User: The target is a TfoX-like protein from Edaphobacter, possibly a single domain of it.

Target sequence: MSDPELVATISRLLSSLDGMSEKKSGTHASFLAGGKVFAFTRGGGSKGVALKLPRERIEYLTQRDDVAMLTMGKRTMKEWILLEPREPAEYRKDLPLFREAMAYAFADAGISKKKKR

Starting minibinder, 66 residues: EEEAEEEIEEILRNFPWLSPETARVVRWKLRAIFRRRRLRGSEETLSEFADIAIEVVAAAEEELSQ

The two are predicted to dock like this:
Amino acid sequence: MSDPELVATISRLLSSLDGMSEKKSGTHASFLAGGKVFAFTRGGGSKGVALKLPRERIEYLTQRDDVAMLTMGKRTMKEWILLEPREPAEYRKDLPLFREAMAYAFADAGISKKKKR
Amino acid sequence: EEEAEEEIEEILRNFPWLSPETARVVRWKLRAIFRRRRLRGSEETLSEFADIAIEVVAAAEEELSQ
Repeated sequence: MSDPELVATISRLLSSLDGMSEKKSGTHASFLAGGKVFAFTRGGGSKGVALKLPRERIEYLTQRDDVAMLTMGKRTMKEWILLEPREPAEYRKDLPLFREAMAYAFADAGISKKKKR
Repeated sequence: EEEAEEEIEEILRNFPWLSPETARVVRWKLRAIFRRRRLRGSEETLSEFADIAIEVVAAAEEELSQ
């Protein structure tokens, strides 16, 4: 089951970030910059918060015990990490990572805006 | 196309919180995207497909929540 407290805490943590927008559905949330998702909460009995970051950063960050590569089924995501489950308030220590993910998403949105075809 | 359906279902297993209605919309959109990318024949497209699925899910959830 998703954690409404987790969603509220992350939403509050990120609310001061300029240009961030949020899409909520029930007890889940996705956080966007420039129309691109840079973070989302895990639901459905899974916990944790996923972040999109450059591959180089992920290779470094996954050395932490509380960070893993995000998996989707058998597929390991090349530019996503999972901040492992913890008490919602404890995600505050990783606010710099959320900022990095947001900046990465803005840069990606700029590239996408040039031309998609 | 059988490969596309299996890939889509594997990806959707990572979004178990989606309502059946939302999941149906997501499948439909992913099928269209997979068909386009198959026509272009890019191996890297499969890696990006999961990233695209995350965006499609977020958009579908907002769309149906209104």

What is the site like?

Expert: It spans strands bearing target V37, F40 and W80, and loops that include target H28 and the stretch from T71 to K78. All structures and binding effects here are computed estimates, untested by experiment.

User: The first design swaps binder P16→G in a loop and S65→E in helix 3. How should it rank against the start?

Expert: The start has no reliable pose, so the old contacts are unknown. Predicted binding is about level, and the start remains the incumbent, the design that further swaps build on. E65 rests against target S25, while G16 finds no lasting partner.

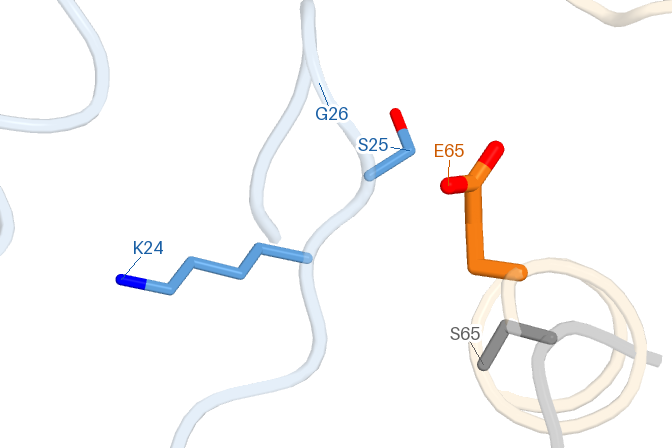
S65→E beside target K24, S25 and G26, with the old side chain gray, the new one orange and target residues blue. Only one of the repeated predictions is pictured each time, with dashes for its possible hydrogen bonds; the discussion ignores those that don't recur across predictions.

User: Is a design with N14→S, in helix 1, predicted to bind weaker or stronger?

Expert: N14's contacts are likewise unknown. Stronger, the prediction says, making this the incumbent. S14 lies against target M72 and hydrogen-bonds to the backbone of target G73. A smaller side chain may let the helix approach that loop.

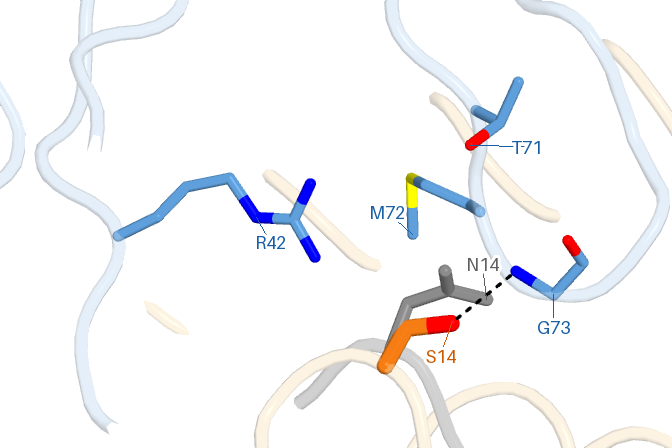
N14→S with target R42, T71, M72 and G73.

User: A59, in helix 3, grazes target K23. Would A59→T impair recognition, or not?

Expert: Predicted recognition is impaired, so alanine stays. T59 hydrogen-bonds to target K23, but binder F15 and V57 lose their packing against target H28, and binder E61 moves its hydrogen bond from target S25 to H28. Those losses may outweigh the new bond.

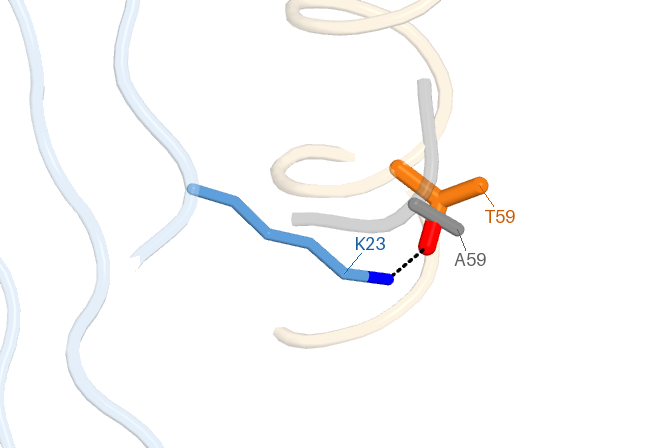
A59→T with target K23.

User: Up, down or flat: predicted binding after E7→Q, S14→Y and A58→N?

Expert: In helix 1, E7 forms a salt bridge with target R75 and S14 meets target M72 and G73. In helix 3, A58 skims target K23, S30 and V37. Predicted binding goes far down, with no reliable pose, and the swaps are dropped. Tyrosine may crowd the target loop, but its effect is not isolated.

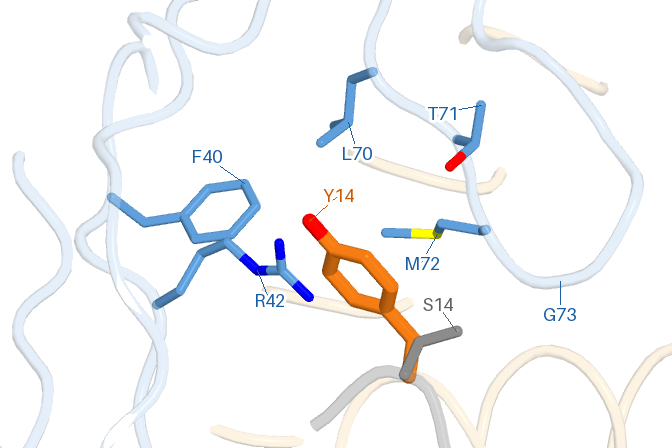
S14→Y with target F40, R42 and L70 through G73.

User: V57, in helix 3, sits against target H28. Is V57→I expected to cost any binding?

Expert: No, it gains predicted binding and becomes the incumbent. Yet I57 only brushes target H28, and binder L46 loses its packing against target R75, so the contacts don't explain the gain.

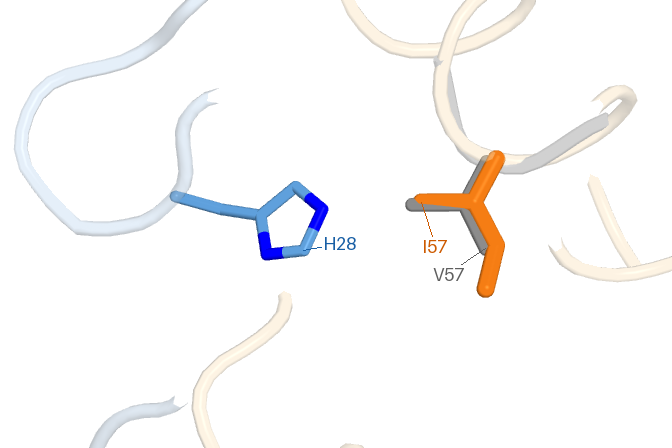
V57→I with target H28.

User: L46, in helix 3, now just grazes target R75. True or false: L46→K is predicted to favor binding.

Expert: False; it is predicted to disfavor binding, so leucine stays. K46 lies against target R75, and the neighboring positive charges probably repel.

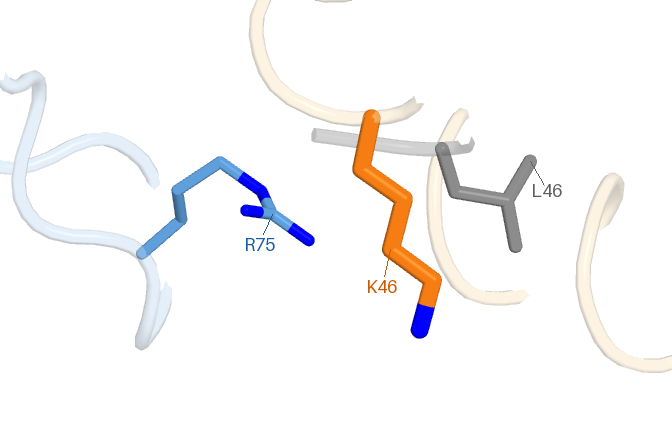
L46→K with target R75.

User: How should L46→F with S47→D rank against the incumbent?

Expert: L46 and S47 make only glancing contact with target R75 and K78, respectively. The design ranks above the incumbent in predicted binding and replaces it. F46 packs against target M72 and R75. D47 meets target K78 with a salt bridge and a hydrogen bond to its backbone, while binder S14 gains a backbone hydrogen bond to target R42. An aromatic ring and an acid both plausibly suit this loop of methionines and basic residues, though their contributions can't be separated.

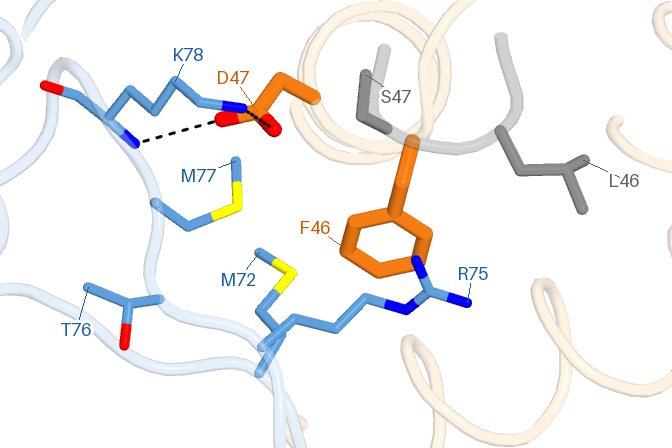
L46→F and S47→D with target M72 and R75 through K78.

User: Is a design with W17→E and E55→N expected to bind weaker or stronger?

Expert: Loop residue W17 contacts target H28, R42 and G43, hydrogen-bonding to the histidine. E55, in helix 3, lies against target K36 and V37 and bonds to the valine's backbone. Probably neither; predicted binding is roughly equal, and the incumbent stays. E17 hydrogen-bonds to target T27, H28 and G43, and N55 keeps the bond to target V37. New polar contacts may offset the lost ring.

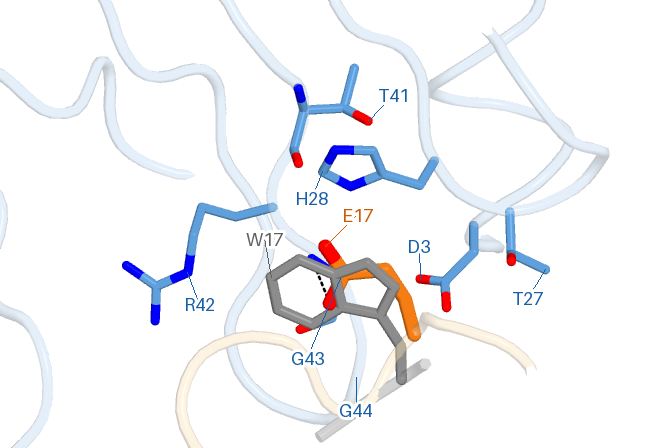
W17→E with target T27, H28, R42 and G43.

User: Binder loop residue E43 has no lasting target contact. Would E43→K impair recognition, or not?

Expert: Predicted recognition stays about steady, and the swap isn't kept. K43 finds no partner either, which probably explains why reversing the charge matters little.

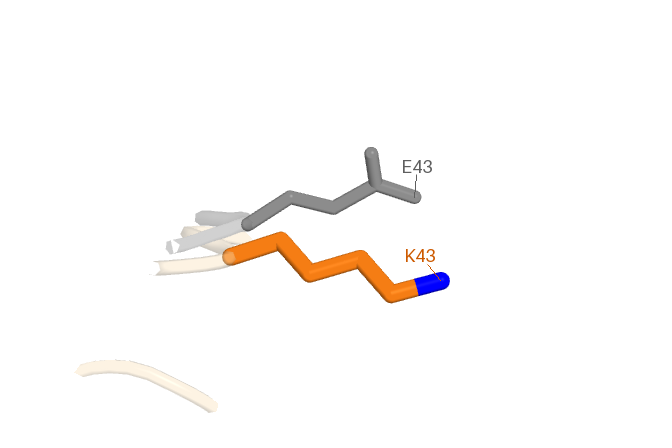
E43→K, with no target residue near enough to draw.

User: Up, down or flat: computed binding after S14→R, A50→F and I54→V?

Expert: S14 meets target M72 and G73. In helix 3, A50 touches target M72 and M77, and I54 nestles among target V37, F40, M72 and W80. Predicted binding goes down, so none is kept. F50 reaches more of the hydrophobic patch, but V54 loses target M72 and W80, and R14 loses the bond to target G73. Binder E10 and F15 also lose contacts with that target loop, suggesting that added bulk displaces it.

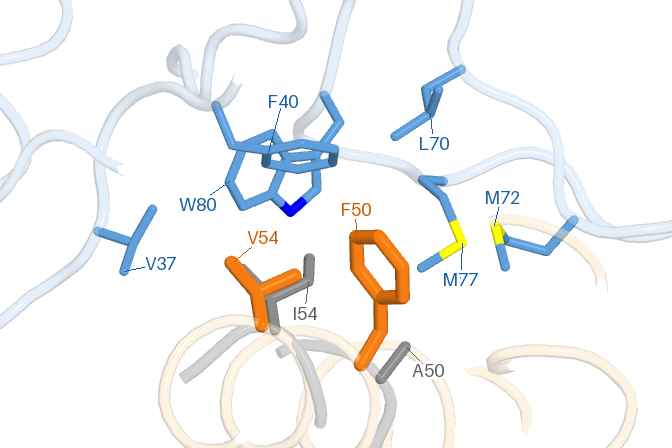
A50→F and I54→V with target V37, F40, L70, M72, M77 and W80.

User: Are F15→K, E55→A and E61→D together expected to cost any binding?

Expert: Loop residue F15 packs against target H28, F40 and M72, and E55 meets target K36 and V37. E61, in helix 3, hydrogen-bonds to target S25 and touches target H28. Yes, much predicted binding is lost, no reliable pose remains, and the incumbent stays. Lysine would suit F15's hydrophobic surroundings poorly, though any of these swaps could contribute.

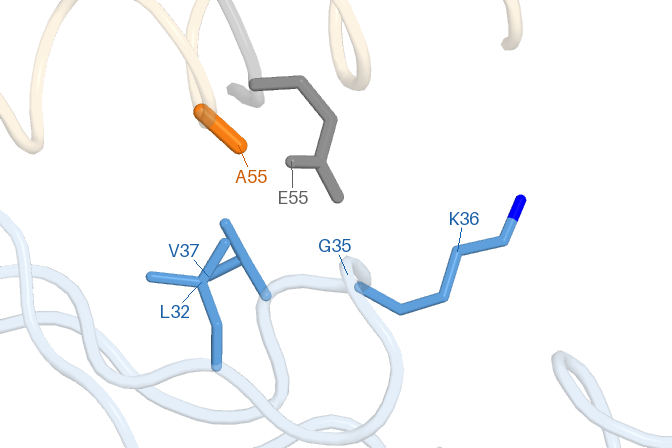
E55→A, overlaid on the earlier design's pose, with target L32, G35, K36 and V37.

User: True or false: W17→Y, E55→N and E61→S together are predicted to favor binding.

Expert: W17 contacts target H28, R42 and G43; E55, target K36 and V37; and E61, target S25 and H28. True, as predicted, and this becomes the incumbent. Y17 keeps tryptophan's partners, adds target T27 and G44, and hydrogen-bonds to the backbone of target T41. N55 bonds to the backbones of target G35 and V37, while S61 only skims the old partners. Binder I57 settles against target H28, and binder E10 loses a salt bridge to target R75. Tyrosine may help by combining a ring with a hydroxyl, but no design isolates it.

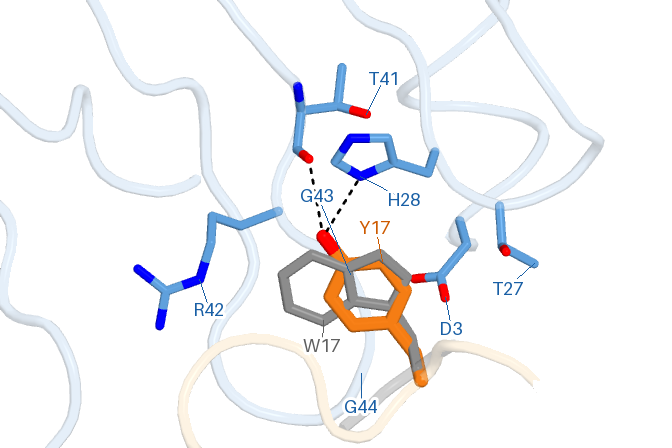
W17→Y with target T27, H28 and T41 through G44.

User: How should Y17→S with F46→G rank against the incumbent?

Expert: Y17 has the contacts just described, and F46 covers target M72, R75 and M77. The design falls far below the incumbent in predicted binding and is dropped. S17 hydrogen-bonds to target D3 and T27, and the G46 backbone to target R75, but binder D47, N55 and I57 all lose contacts. The new polar bonds apparently can't replace the packing of the rings.

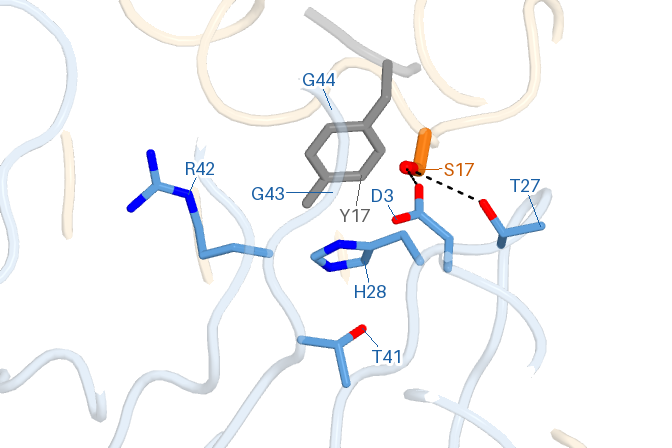
Y17→S with target D3, T27, H28 and T41 through G44.

User: Is a design with S14→L, F15→I and A50→S predicted to bind weaker or stronger?

Expert: S14 now hydrogen-bonds to target R42, T71 and G73, F15 contacts target H28, F40 and M72, and A50 touches target M77. Far weaker, the prediction says, so the incumbent stays. No reliable pose emerges to explain it, but crowding at 14, a lost ring at 15 and polarity at 50 are all candidates.

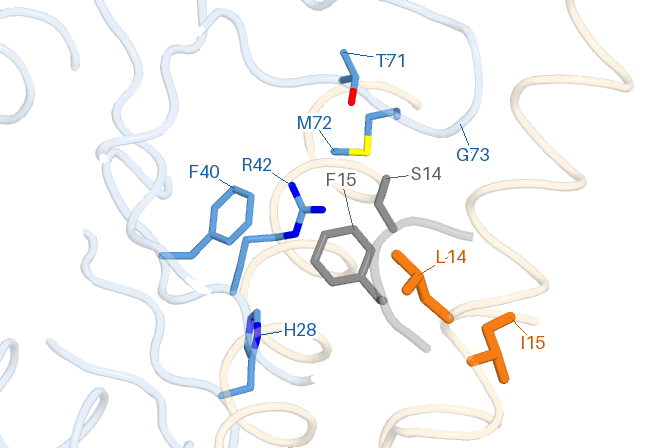
S14→L and F15→I, overlaid on the earlier design's pose, with target H28, F40, R42 and M72.

User: From those same contacts, would S14→Y with F15→L impair recognition, or not?

Expert: Predicted recognition is severely impaired, and neither swap is kept. Y14 touches target M72 and G73 but loses serine's hydrogen bonds to that loop, and L15 misses target H28. Binder Y17 and D47 lose hydrogen bonds too, suggesting that a poor fit here spreads across the interface.

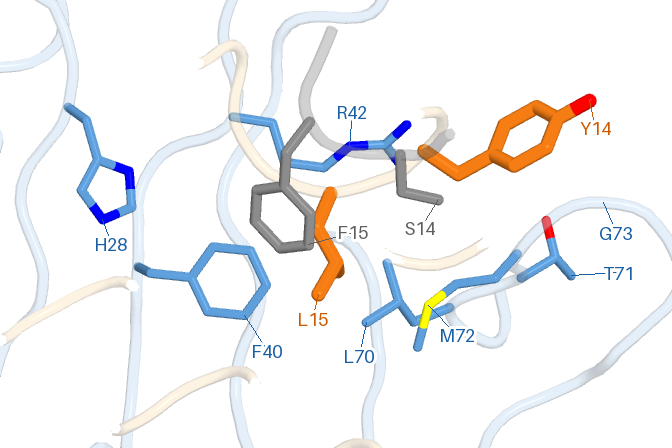
S14→Y and F15→L with target H28, F40, R42, M72 and G73.

User: Up, down or flat: predicted binding after F46→H, A50→E and S61→K?

Expert: F46 covers target M72, R75 and M77, A50 touches target M77, and S61 skims target S25 and H28. Predicted binding goes far down, without a reliable pose, and the incumbent stays. A charge at 50 beside methionine may be costly, as may a more polar ring at 46, but the causes can't be separated.

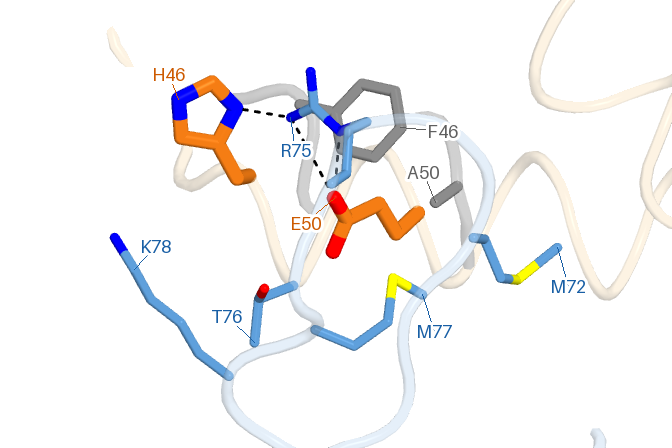
F46→H and A50→E with target M72 and R75 through K78.

User: Is S14→G with A59→T expected to cost any binding?

Expert: S14 bonds to target R42, T71 and G73 and touches target M72, while A59 grazes target K23. No, it gains predicted binding, and both swaps carry forward. G14 keeps only the backbone bond to target R42, and T59 scarcely reaches target K23. Binder E10 gains packing against target R75 and binder E62 bonds to the backbone of target K24, though binder Y17 and N55 lose some packing. Since A59→T alone hurts an earlier incumbent, glycine is the likelier contributor, perhaps by easing a tight fit, but it is never tried alone.

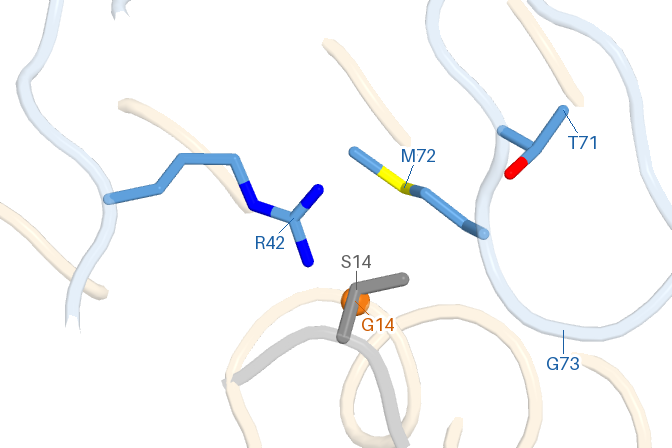
S14→G with target R42, T71, M72 and G73.

User: Neither E1, at the binder's tip, nor R40, in its helix 2, has a lasting target contact. True or false: E1→N with R40→A is predicted to favor binding.

Expert: True in the predictions, making this the incumbent. Neither new residue engages the target, so the contacts leave the gain unexplained.

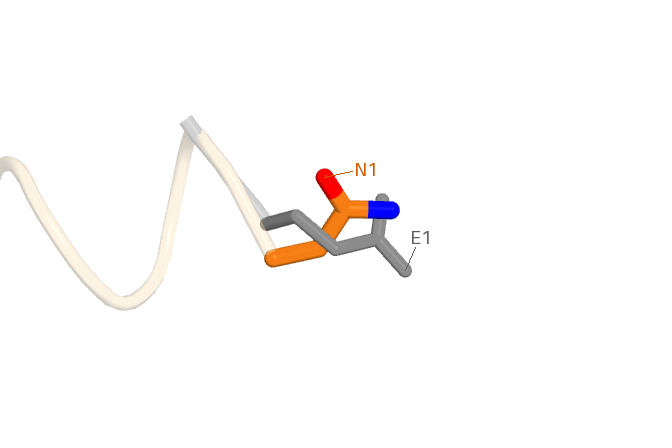
E1→N, with no target residue near enough to draw.

User: F46 now rests on target R75 and M77, and A50 on target M77. How should F46→W with A50→S rank?

Expert: Below the incumbent in predicted binding, so it is dropped. W46 adds target M72 and S50 still touches target M77. Binder E7, F15 and Y17 gain contacts, while binder S61 loses a hydrogen bond to target H28. The contacts don't readily explain the decline, though a hydroxyl may be unwelcome beside methionine.

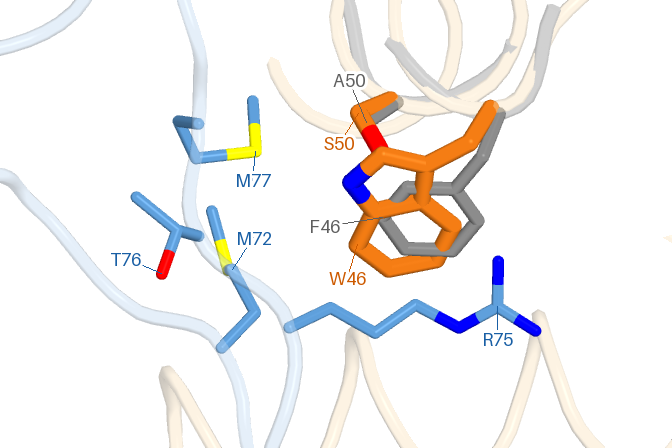
F46→W and A50→S with target M72, R75, T76 and M77.

User: Which design is best overall?

Expert: The one completed by E1→N and R40→A, which also carries G14, Y17, F46, D47, N55, I57, T59 and S61. Its predicted binding is far better than the start's, and its modelled interface is confident.

Final sequence: NEEAEEEIEEILRGFPYLSPETARVVRWKLRAIFRRRRLAGSEETFDEFADIAINVIATASEELSQ

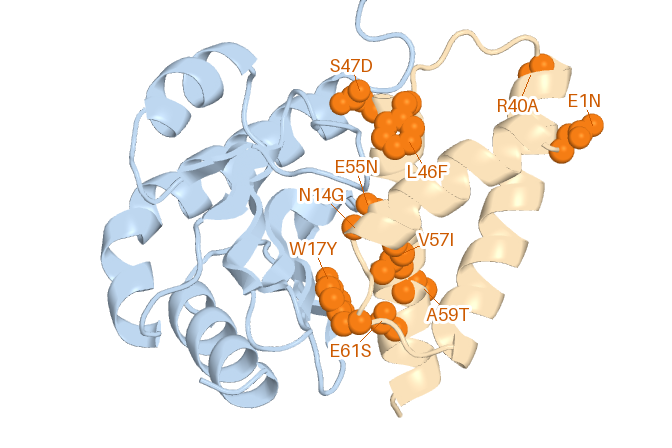
The final complex, with the target pale blue, the binder pale orange and side chains that differ from the start as orange spheres.

User: What does this target want from a binder?

Expert: The predictions favor a hydrophobic center: binder I54 against target V37, F40, M72 and W80, binder F15 against target F40 and M72, and a small A50 against target M77. Around it they favor glycine or serine at binder position 14, tyrosine at 17 beside target H28 and R42, and phenylalanine at 46 against target R75.

Acids complement the site's lysines, with binder D47, D51 and E62 pairing with target K78, K52 and K23, respectively, although D51 and E62 are never varied. Binder N55 and S61 add hydrogen bonds.

The predictions disfavor lysine at binder position 46. On the less certain evidence of combined swaps, they also disfavor bulk at 14, replacing F15, larger or polar residues at 50, and removing the rings at 17 and 46 together.